# Fitting an antibody to a Bacillales cytoplasmic protein

How can an antibody satisfy a surface where charged, polar and oily side chains sit side by side? This site spans helix, strand and loop on a Bacillales cytoplasmic protein, possibly shown as a single domain. All structures and binding outcomes here are computed by a model, not measured.

Target: MYRERIESLRLTGSGDTKEGAFNKIFGQIKHVVARQTSDLVVRIEPVRIEVVSATESMYKERLFGLFFPRTRTRYDITVDIQVRLGVVDVASIPFQTQTEQTARLGQVASQR

Starting antibody Fv: VH: EVQLVESGGGLVQPGGSLRLSCAASGFTFSDYSMHWVRQAPGKGLEWVASIDPSDGDTYYADSVKGRFTISADTSKNTAYLQMNSLRAEDTAVYYCARSDDKGYLDYWGQGTLVTVSS VL: DIQMTQSPSSLSASVGDRVTITCRASQSILEALAWYQQKPGKAPKLLIYSASKLQSGVPSRFSGSRSGTDFTLTISSLQPEDFATYYCQQYLSTPYTFGQGTKVEIK

The predicted pose of the binder on its target:
């Protein structure tokens, strides 16, 4: 019923701080794994993180032909993340069928 | 019955503009993402653009970014693709399609042909 | 960007044959893979979603499977109406990408 799966993902995050860029990566993991894993995901454990690329970009803002006096910084991080997923195979659970009957004039009992 | 009907295709000169429409019926429009996928003559499928109705976020292929704009009008159950600065390589049949929150395209329109030629 | 490499690009088969088409993702996409069928002059039709789940109304001779980043569409006994072009598509992240297609032809 409960099983563990190892999955590797490559994700990119961007932000005004290094921590912000990384936080966007972690936000992606939860959303993506929950939506795109066939089994029900009940636990996500990062077991290895490798930085594939990390860039710091500096630029001056321009608005209406004017440069602002300060430099802005953008961080872009791409990682390979290996996660251990705790999953439950809900599809293998034997559900007992219970049909709601809508009987008109007369009665029909569910028979076996 | 889910139906998606594209319209607005035609012949246009390079650099021109065209607006495609996708009229939707048979489902709650605001519960689904809408997508445009194109197919050049004799070629494979290429995703073009998507719009997420929950937050209005839009996504574009690099080949069309800055030139194409996807939008939706929930009061008319219609998605649009505004195509500007058209190029010969934009010639294709354009399909609209829908997805749930996972992203696979469960229903497709029959497509509308866009030809960009001098 | 996630690249989807589909093989073969074409194949010839007879009615009743077992047909296998593969699609490889350049990185893990979990089960975010769909298979589509397209006949000439028609829109694509969804066959398989979530790598292995059969869309409603699709015959049970179609099946899908995953092994790591390799995905397989199988037609257990090819029928005359199955001669078409087949595409895989990843929907893990934008840009969504399709395989190049596999044309299944009559031998």
């Amino acid at each position: 019923m409960y099983r563990e799966r190892i999955e590797s993902l490559r994700l990119t995050g961007s932000g005004d701080t290094k921590e912000g860029a990384f936080n966007k990566i972690f936000g992606q993991i939860k959303h993506v794994v929950a939506r795109q894993t066939s089994d029900l995901v009940v636990r996500i454990e990062p077991v290895r993180i490798e930085v594939v690329s990390a860039t710091e970009s500096m630029y001056k803002e321009r608005l209406f032909g004017l440069f602002f006096p300060r430099t802005r910084t953008r961080y872009d991080i791409t990682v390979d993340i290996q996660v251990r997923l705790g999953v439950v195979d809900v599809a293998s659970i034997p559900f007992q069928t219970q049909t709601e009957q809508t009987a008109r004039l007369g009665q029909v009992a569910s028979q076996r | 019955e889910v139906q998606l009907v594209e319209s607005g295709g035609g012949l246009v000169q390079p650099g021109g503009s065209l607006r495609l429409s996708c009229a939707a019926s048979g489902f709650t429009f605001s519960d689904y993402s809408m997508h445009w996928v194109r197919q050049a003559p004799g070629k494979g499928l290429e995703w073009v653009a998507s719009i997420d109705p929950s937050d209005g976020d839009t996504y574009y292929a690099d080949s069309v970014k800055g030139r194409f704009t996807i939008s939706a009008d929930t009061s008319k159950n219609t998605a649009y693709l505004q195509m500007n600065s058209l190029r010969a390589e934009d010639t294709a049949v354009y399909y609209c399609a829908r997805s749930d929150d996972k992203g696979y395209l469960d229903y497709w329109g029959q497509g509308t042909l866009v030809t960009v030629s001098s | 960007d996630i690249q989807m490499t589909q093989s073969p690009s074409s194949l010839s088969a007879s009615v009743g044959d077992r047909v296998t088409i593969t699609c490889r993702a350049s990185q893990s996409i979990l089960e975010a893979l769909a298979w589509y069928q397209q006949k000439p002059g028609k829109a694509p039709k969804l066959l398989i979603y979530s790598a292995s789940k059969l869309q409603s109304g699709v015959p049970s001779r179609f099946s899908g499977s995953r092994s790591g980043t390799d995905f397989t569409l199988t037609i257990s006994s090819l029928q005359p109406e199955d001669f078409a072009t087949y595409y895989c598509q990843q929907y893990l992240s934008t840009p969504y990408t399709f395989g190049q297609g596999t044309k299944v032809e009559i031998k």

Numbering is sequential along each chain, and antibody residues are labelled heavy or light. Initially, light Leu30 and Leu92 lie against the target's helix, light Glu31 and Arg66 pair with target Arg5 and Glu7 respectively, and heavy Asp101 and Lys102 meet target Arg35 and Gln36.

## 1. Light S93L

Q: What does leucine do at this CDR-L3 position?

A: It is expected to enhance affinity. Serine has no stable contact, whereas leucine rests against target Leu11, plausibly burying oily surface. Light Gln27 also settles against target Arg10. This candidate becomes the running best.

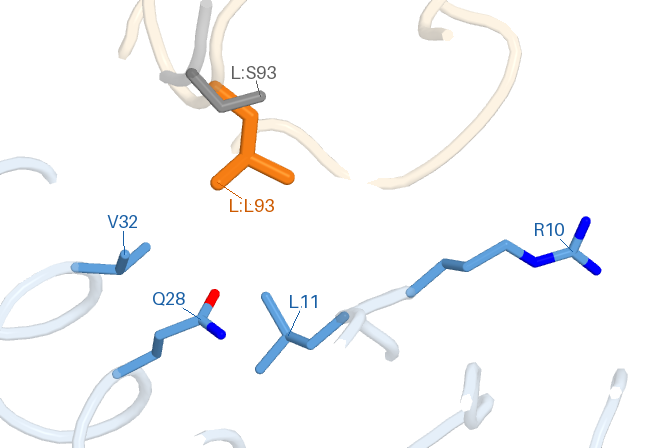
Light S93L near target Arg10, Leu11, Gln28 and Val32, with the old side chain gray, the new orange and target residues blue. In every panel, a dashed line is a polar contact in that particular model; only those that persist from model to model count as bonds in the text.

## 2. Light E31D

Q: What follows from shortening this CDR-L1 acid?

A: The substitution is expected to hurt. Aspartate retains the salt bridge to target Arg5 and the backbone bonds to Gln36 and Ser38, adds a bond to Ser38, and avoids the like charge of target Glu7. These contacts do not explain the loss. Glutamate stays.

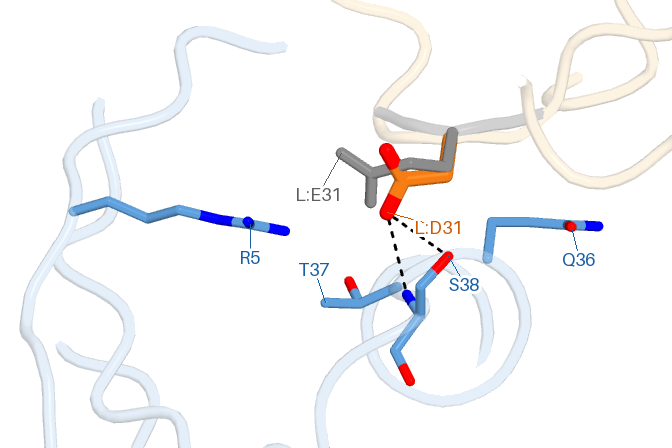
Light E31D with target Arg5, Gln36, Thr37 and Ser38.

## 3. Light S28G

Q: How does removing this CDR-L1 side chain play out?

A: It is expected to help. Serine's hydrogen bond to target Glu7 disappears, and glycine only grazes Ser8 and Leu9. Light Gln27 and Leu30 also lose their packing against target Arg10 and Val32 respectively. The benefit may come from extra room or backbone freedom. The running best now carries S93L and S28G.

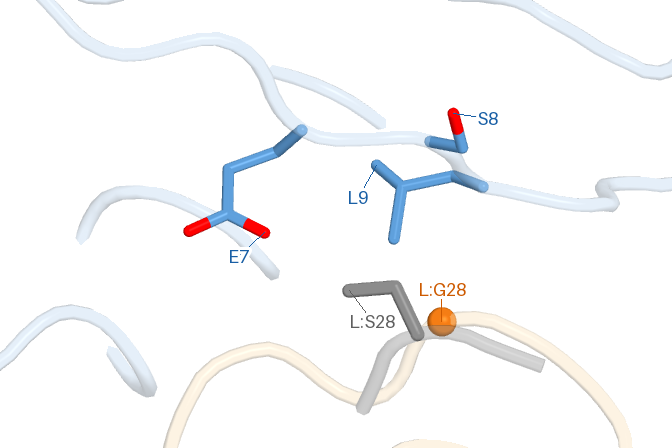
Light S28G with target Glu7, Ser8 and Leu9.

## 4. Light S50D

Q: What happens with an acid in CDR-L2?

A: Reduced affinity is expected. Serine brushes target Ser38, while aspartate finds no lasting partner. Contacts appear elsewhere, including a backbone hydrogen bond from light Tyr91 to target Gln36, but an unpaired charge near the interface may cost more. Serine is kept.

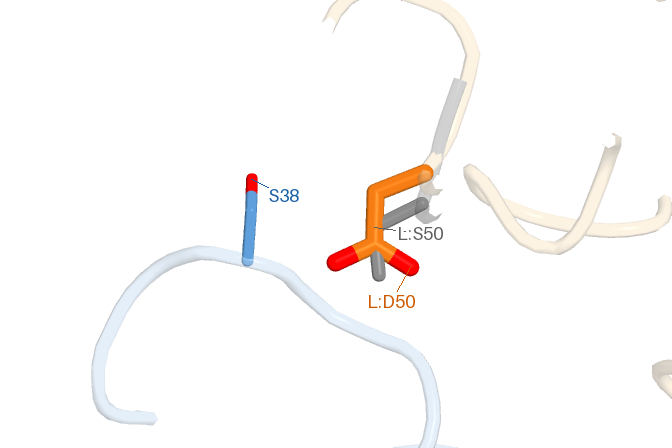
Light S50D with target Ser38.

## 5. Light A32S

Q: How does an added hydroxyl fare in CDR-L1?

A: It is expected to hurt. Like alanine, serine sits against target Gln36, and it adds a hydrogen bond there. That bond may not repay the cost of stripping water from the hydroxyl. Alanine remains.

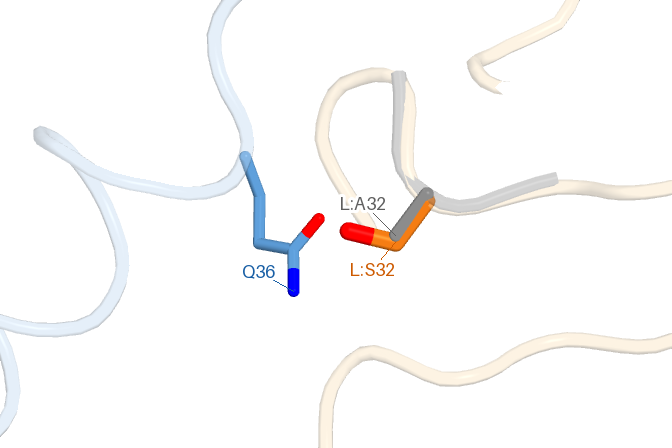
Light A32S with target Gln36.

## 6. Light Q27D

Q: What does a negative charge do at this CDR-L1 position?

A: Predicted affinity is about the same. Glutamine skims target Arg10, whereas aspartate lies against it and forms a salt bridge. It also approaches target Asp80, whose repulsion may cancel the gain. The running best is unchanged.

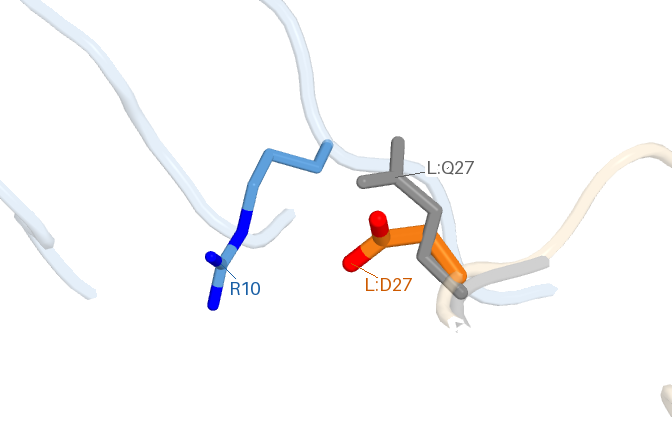
Light Q27D with target Arg10.

## 7. Light G28A

Q: What comes of giving this glycine a methyl group?

A: The candidate is expected to reduce affinity sharply. Alanine grazes target Ser8 and Leu9 just as glycine does, but light Glu31 loses its bond to the backbone of target Ser38. The loop may shift to accommodate the methyl. Glycine stays.

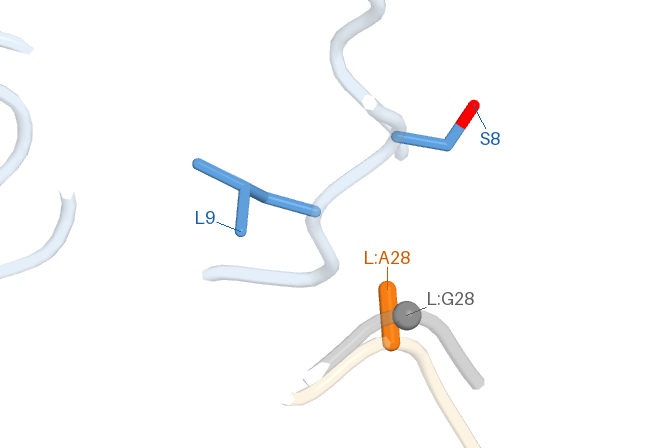
Light G28A with target Ser8 and Leu9.

## 8. Light L92K

Q: What is the effect of lysine at this CDR-L3 position?

A: It is expected to hurt badly. Leucine nestles against target Val32 and Gln36, while the lysine candidate cannot be placed reliably. A charge probably suits this partly oily helix face poorly. Leucine is retained.

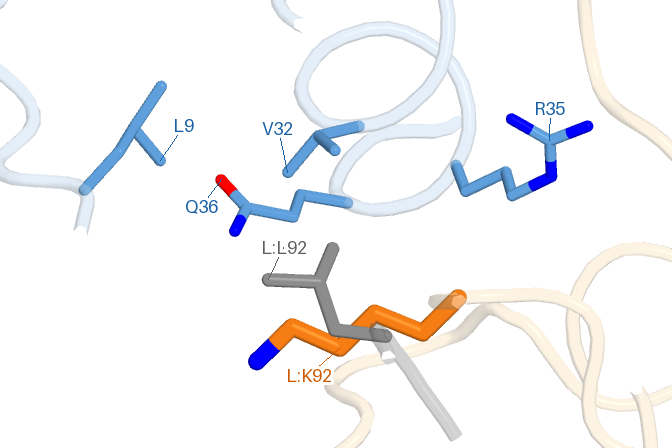
Light L92K with target Leu9, Val32, Arg35 and Gln36.

## 9. Light G28Y

Q: How does an aromatic ring compare with glycine?

A: A large drop in affinity is expected. Tyrosine makes fuller contact with target Ser8, and light Tyr91 gains a backbone bond to target Gln36. As with alanine, however, light Glu31 loses its bond to the target Ser38 backbone, again suggesting a displaced loop. The substitution is dropped.

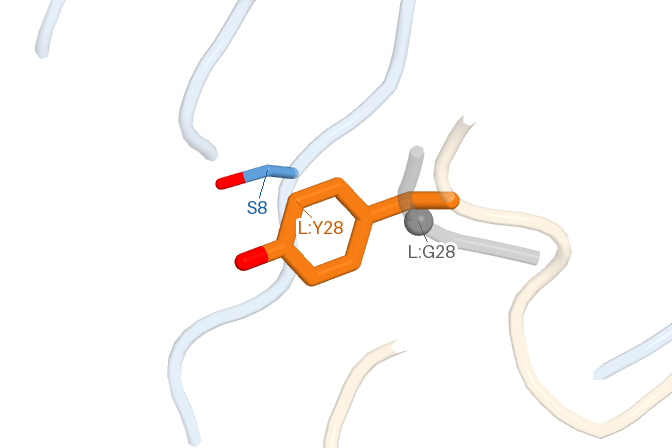
Light G28Y with target Ser8.

## 10. Light K53H

Q: What does histidine do in place of this CDR-L2 lysine?

A: It is expected neither to help nor to hurt. Both residues make only glancing contact with target Ser38, so the position seems peripheral. Lysine stays.

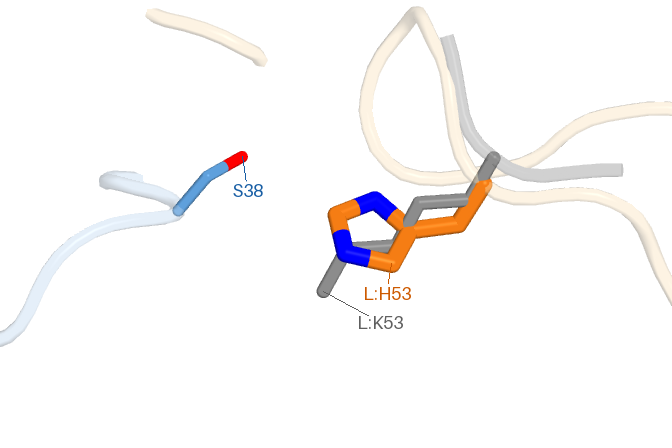
Light K53H with target Ser38.

## 11. Light L30R

Q: What happens when arginine replaces this CDR-L1 leucine?

A: Affinity is expected to fall steeply. Leucine fits among target Glu7, Leu9, Val33 and Gln36, bridging strand and helix. With arginine, the model finds no trustworthy arrangement, probably because a long, charged side chain is hard to bury there. The running best stands.

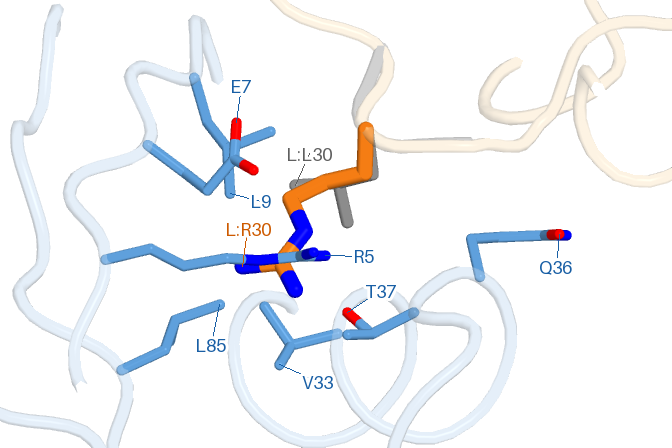
Light L30R laid onto the earlier design's pose, with target Arg5, Glu7, Leu9, Val33, Gln36, Thr37 and Leu85.

## 12. Light L93F

Q: How does phenylalanine compare with leucine in CDR-L3?

A: Little change in affinity is expected. The ring keeps the contact with target Leu11 and also reaches Val32, while light Leu30 regains target Val32. Either hydrophobic side chain appears to cover this patch adequately. Leucine is carried forward.

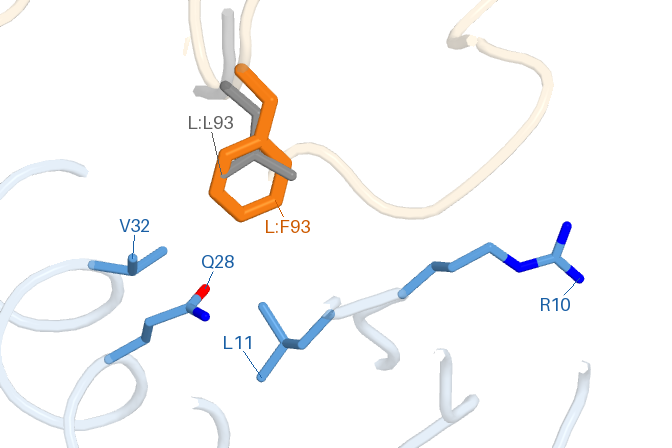
Light L93F with target Arg10, Leu11, Gln28 and Val32.

## 13. Light E31H

Q: What does histidine bring to this CDR-L1 position?

A: The substitution is expected to hurt greatly. Glutamate links target Arg5, Gln36 and Ser38, whereas the histidine candidate has no dependable placement. Losing the salt bridge may contribute, though the aspartate result suggests that charge alone is not enough. Glutamate remains.

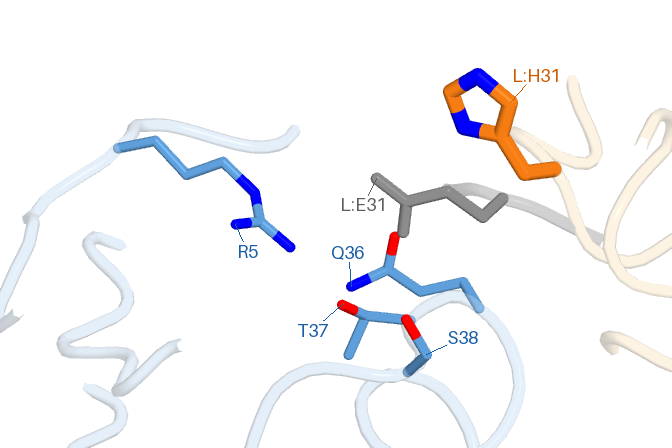
Light E31H with target Arg5, Gln36, Thr37 and Ser38.

## 14. Light G28D

Q: How does aspartate fare in place of glycine?

A: It is expected to reduce affinity severely. Glycine lies lightly beside target Ser8 and Leu9, but with aspartate the complex is too uncertain to read. Nearby target Glu7 could repel it, although neutral side chains also fare poorly here. Glycine is kept.

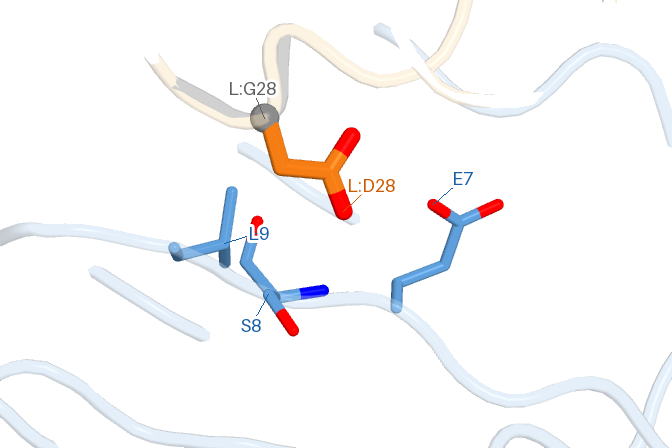
Light G28D laid onto the earlier design's pose, with target Glu7, Ser8 and Leu9.

## 15. Light L30D

Q: What results from exchanging this leucine for an acid?

A: A major loss of affinity is expected. No credible arrangement emerges to replace leucine's fit against target Glu7, Leu9, Val33 and Gln36. Since both charges fare badly, this spot probably needs a nonpolar residue. Leucine stays.

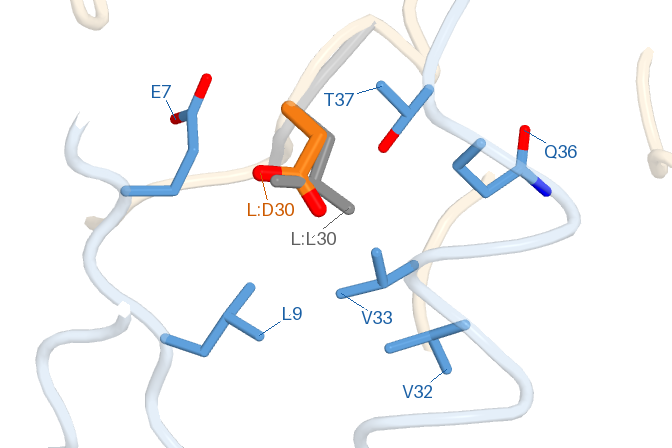
Light L30D laid onto the earlier design's pose, with target Glu7, Leu9, Val32, Val33, Gln36 and Thr37.

## What this target wants

The best design is candidate 3, carrying light S93L and S28G. It is predicted to bind far better than the start, with a moderately confident interface.

Final sequence: VH: EVQLVESGGGLVQPGGSLRLSCAASGFTFSDYSMHWVRQAPGKGLEWVASIDPSDGDTYYADSVKGRFTISADTSKNTAYLQMNSLRAEDTAVYYCARSDDKGYLDYWGQGTLVTVSS VL: DIQMTQSPSSLSASVGDRVTITCRASQGILEALAWYQQKPGKAPKLLIYSASKLQSGVPSRFSGSRSGTDFTLTISSLQPEDFATYYCQQYLLTPYTFGQGTKVEIK

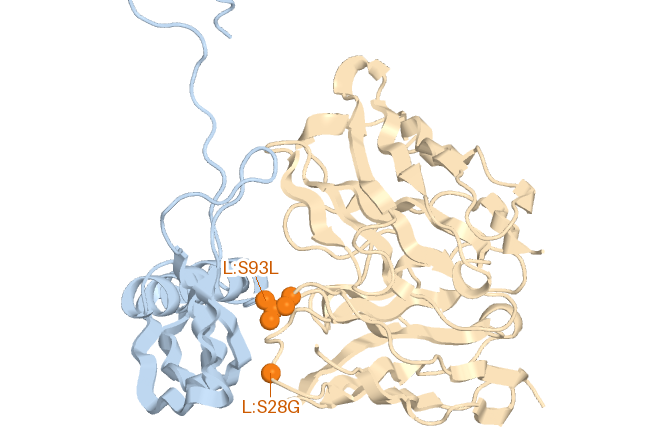
The final complex, with the target pale blue, the binder pale orange and side chains that differ from the start as orange spheres.

The predictions favor hydrophobic contacts from the light chain: Leu30 between strand and helix, Leu92 against target Val32 and Gln36, and leucine or phenylalanine at 93 over target Leu11. Around these, they favor glycine at light 28, glutamate at light 31 facing target Arg5, and alanine at light 32. Light Arg66 and Tyr91 and heavy Asp101 and Lys102 also contact the target, but remain untested.

The predictions disfavor charge at light 30 or 92, an acid at light 50, and every side chain tried at light 28. An extra hydrogen bond or salt bridge does not by itself raise predicted affinity here.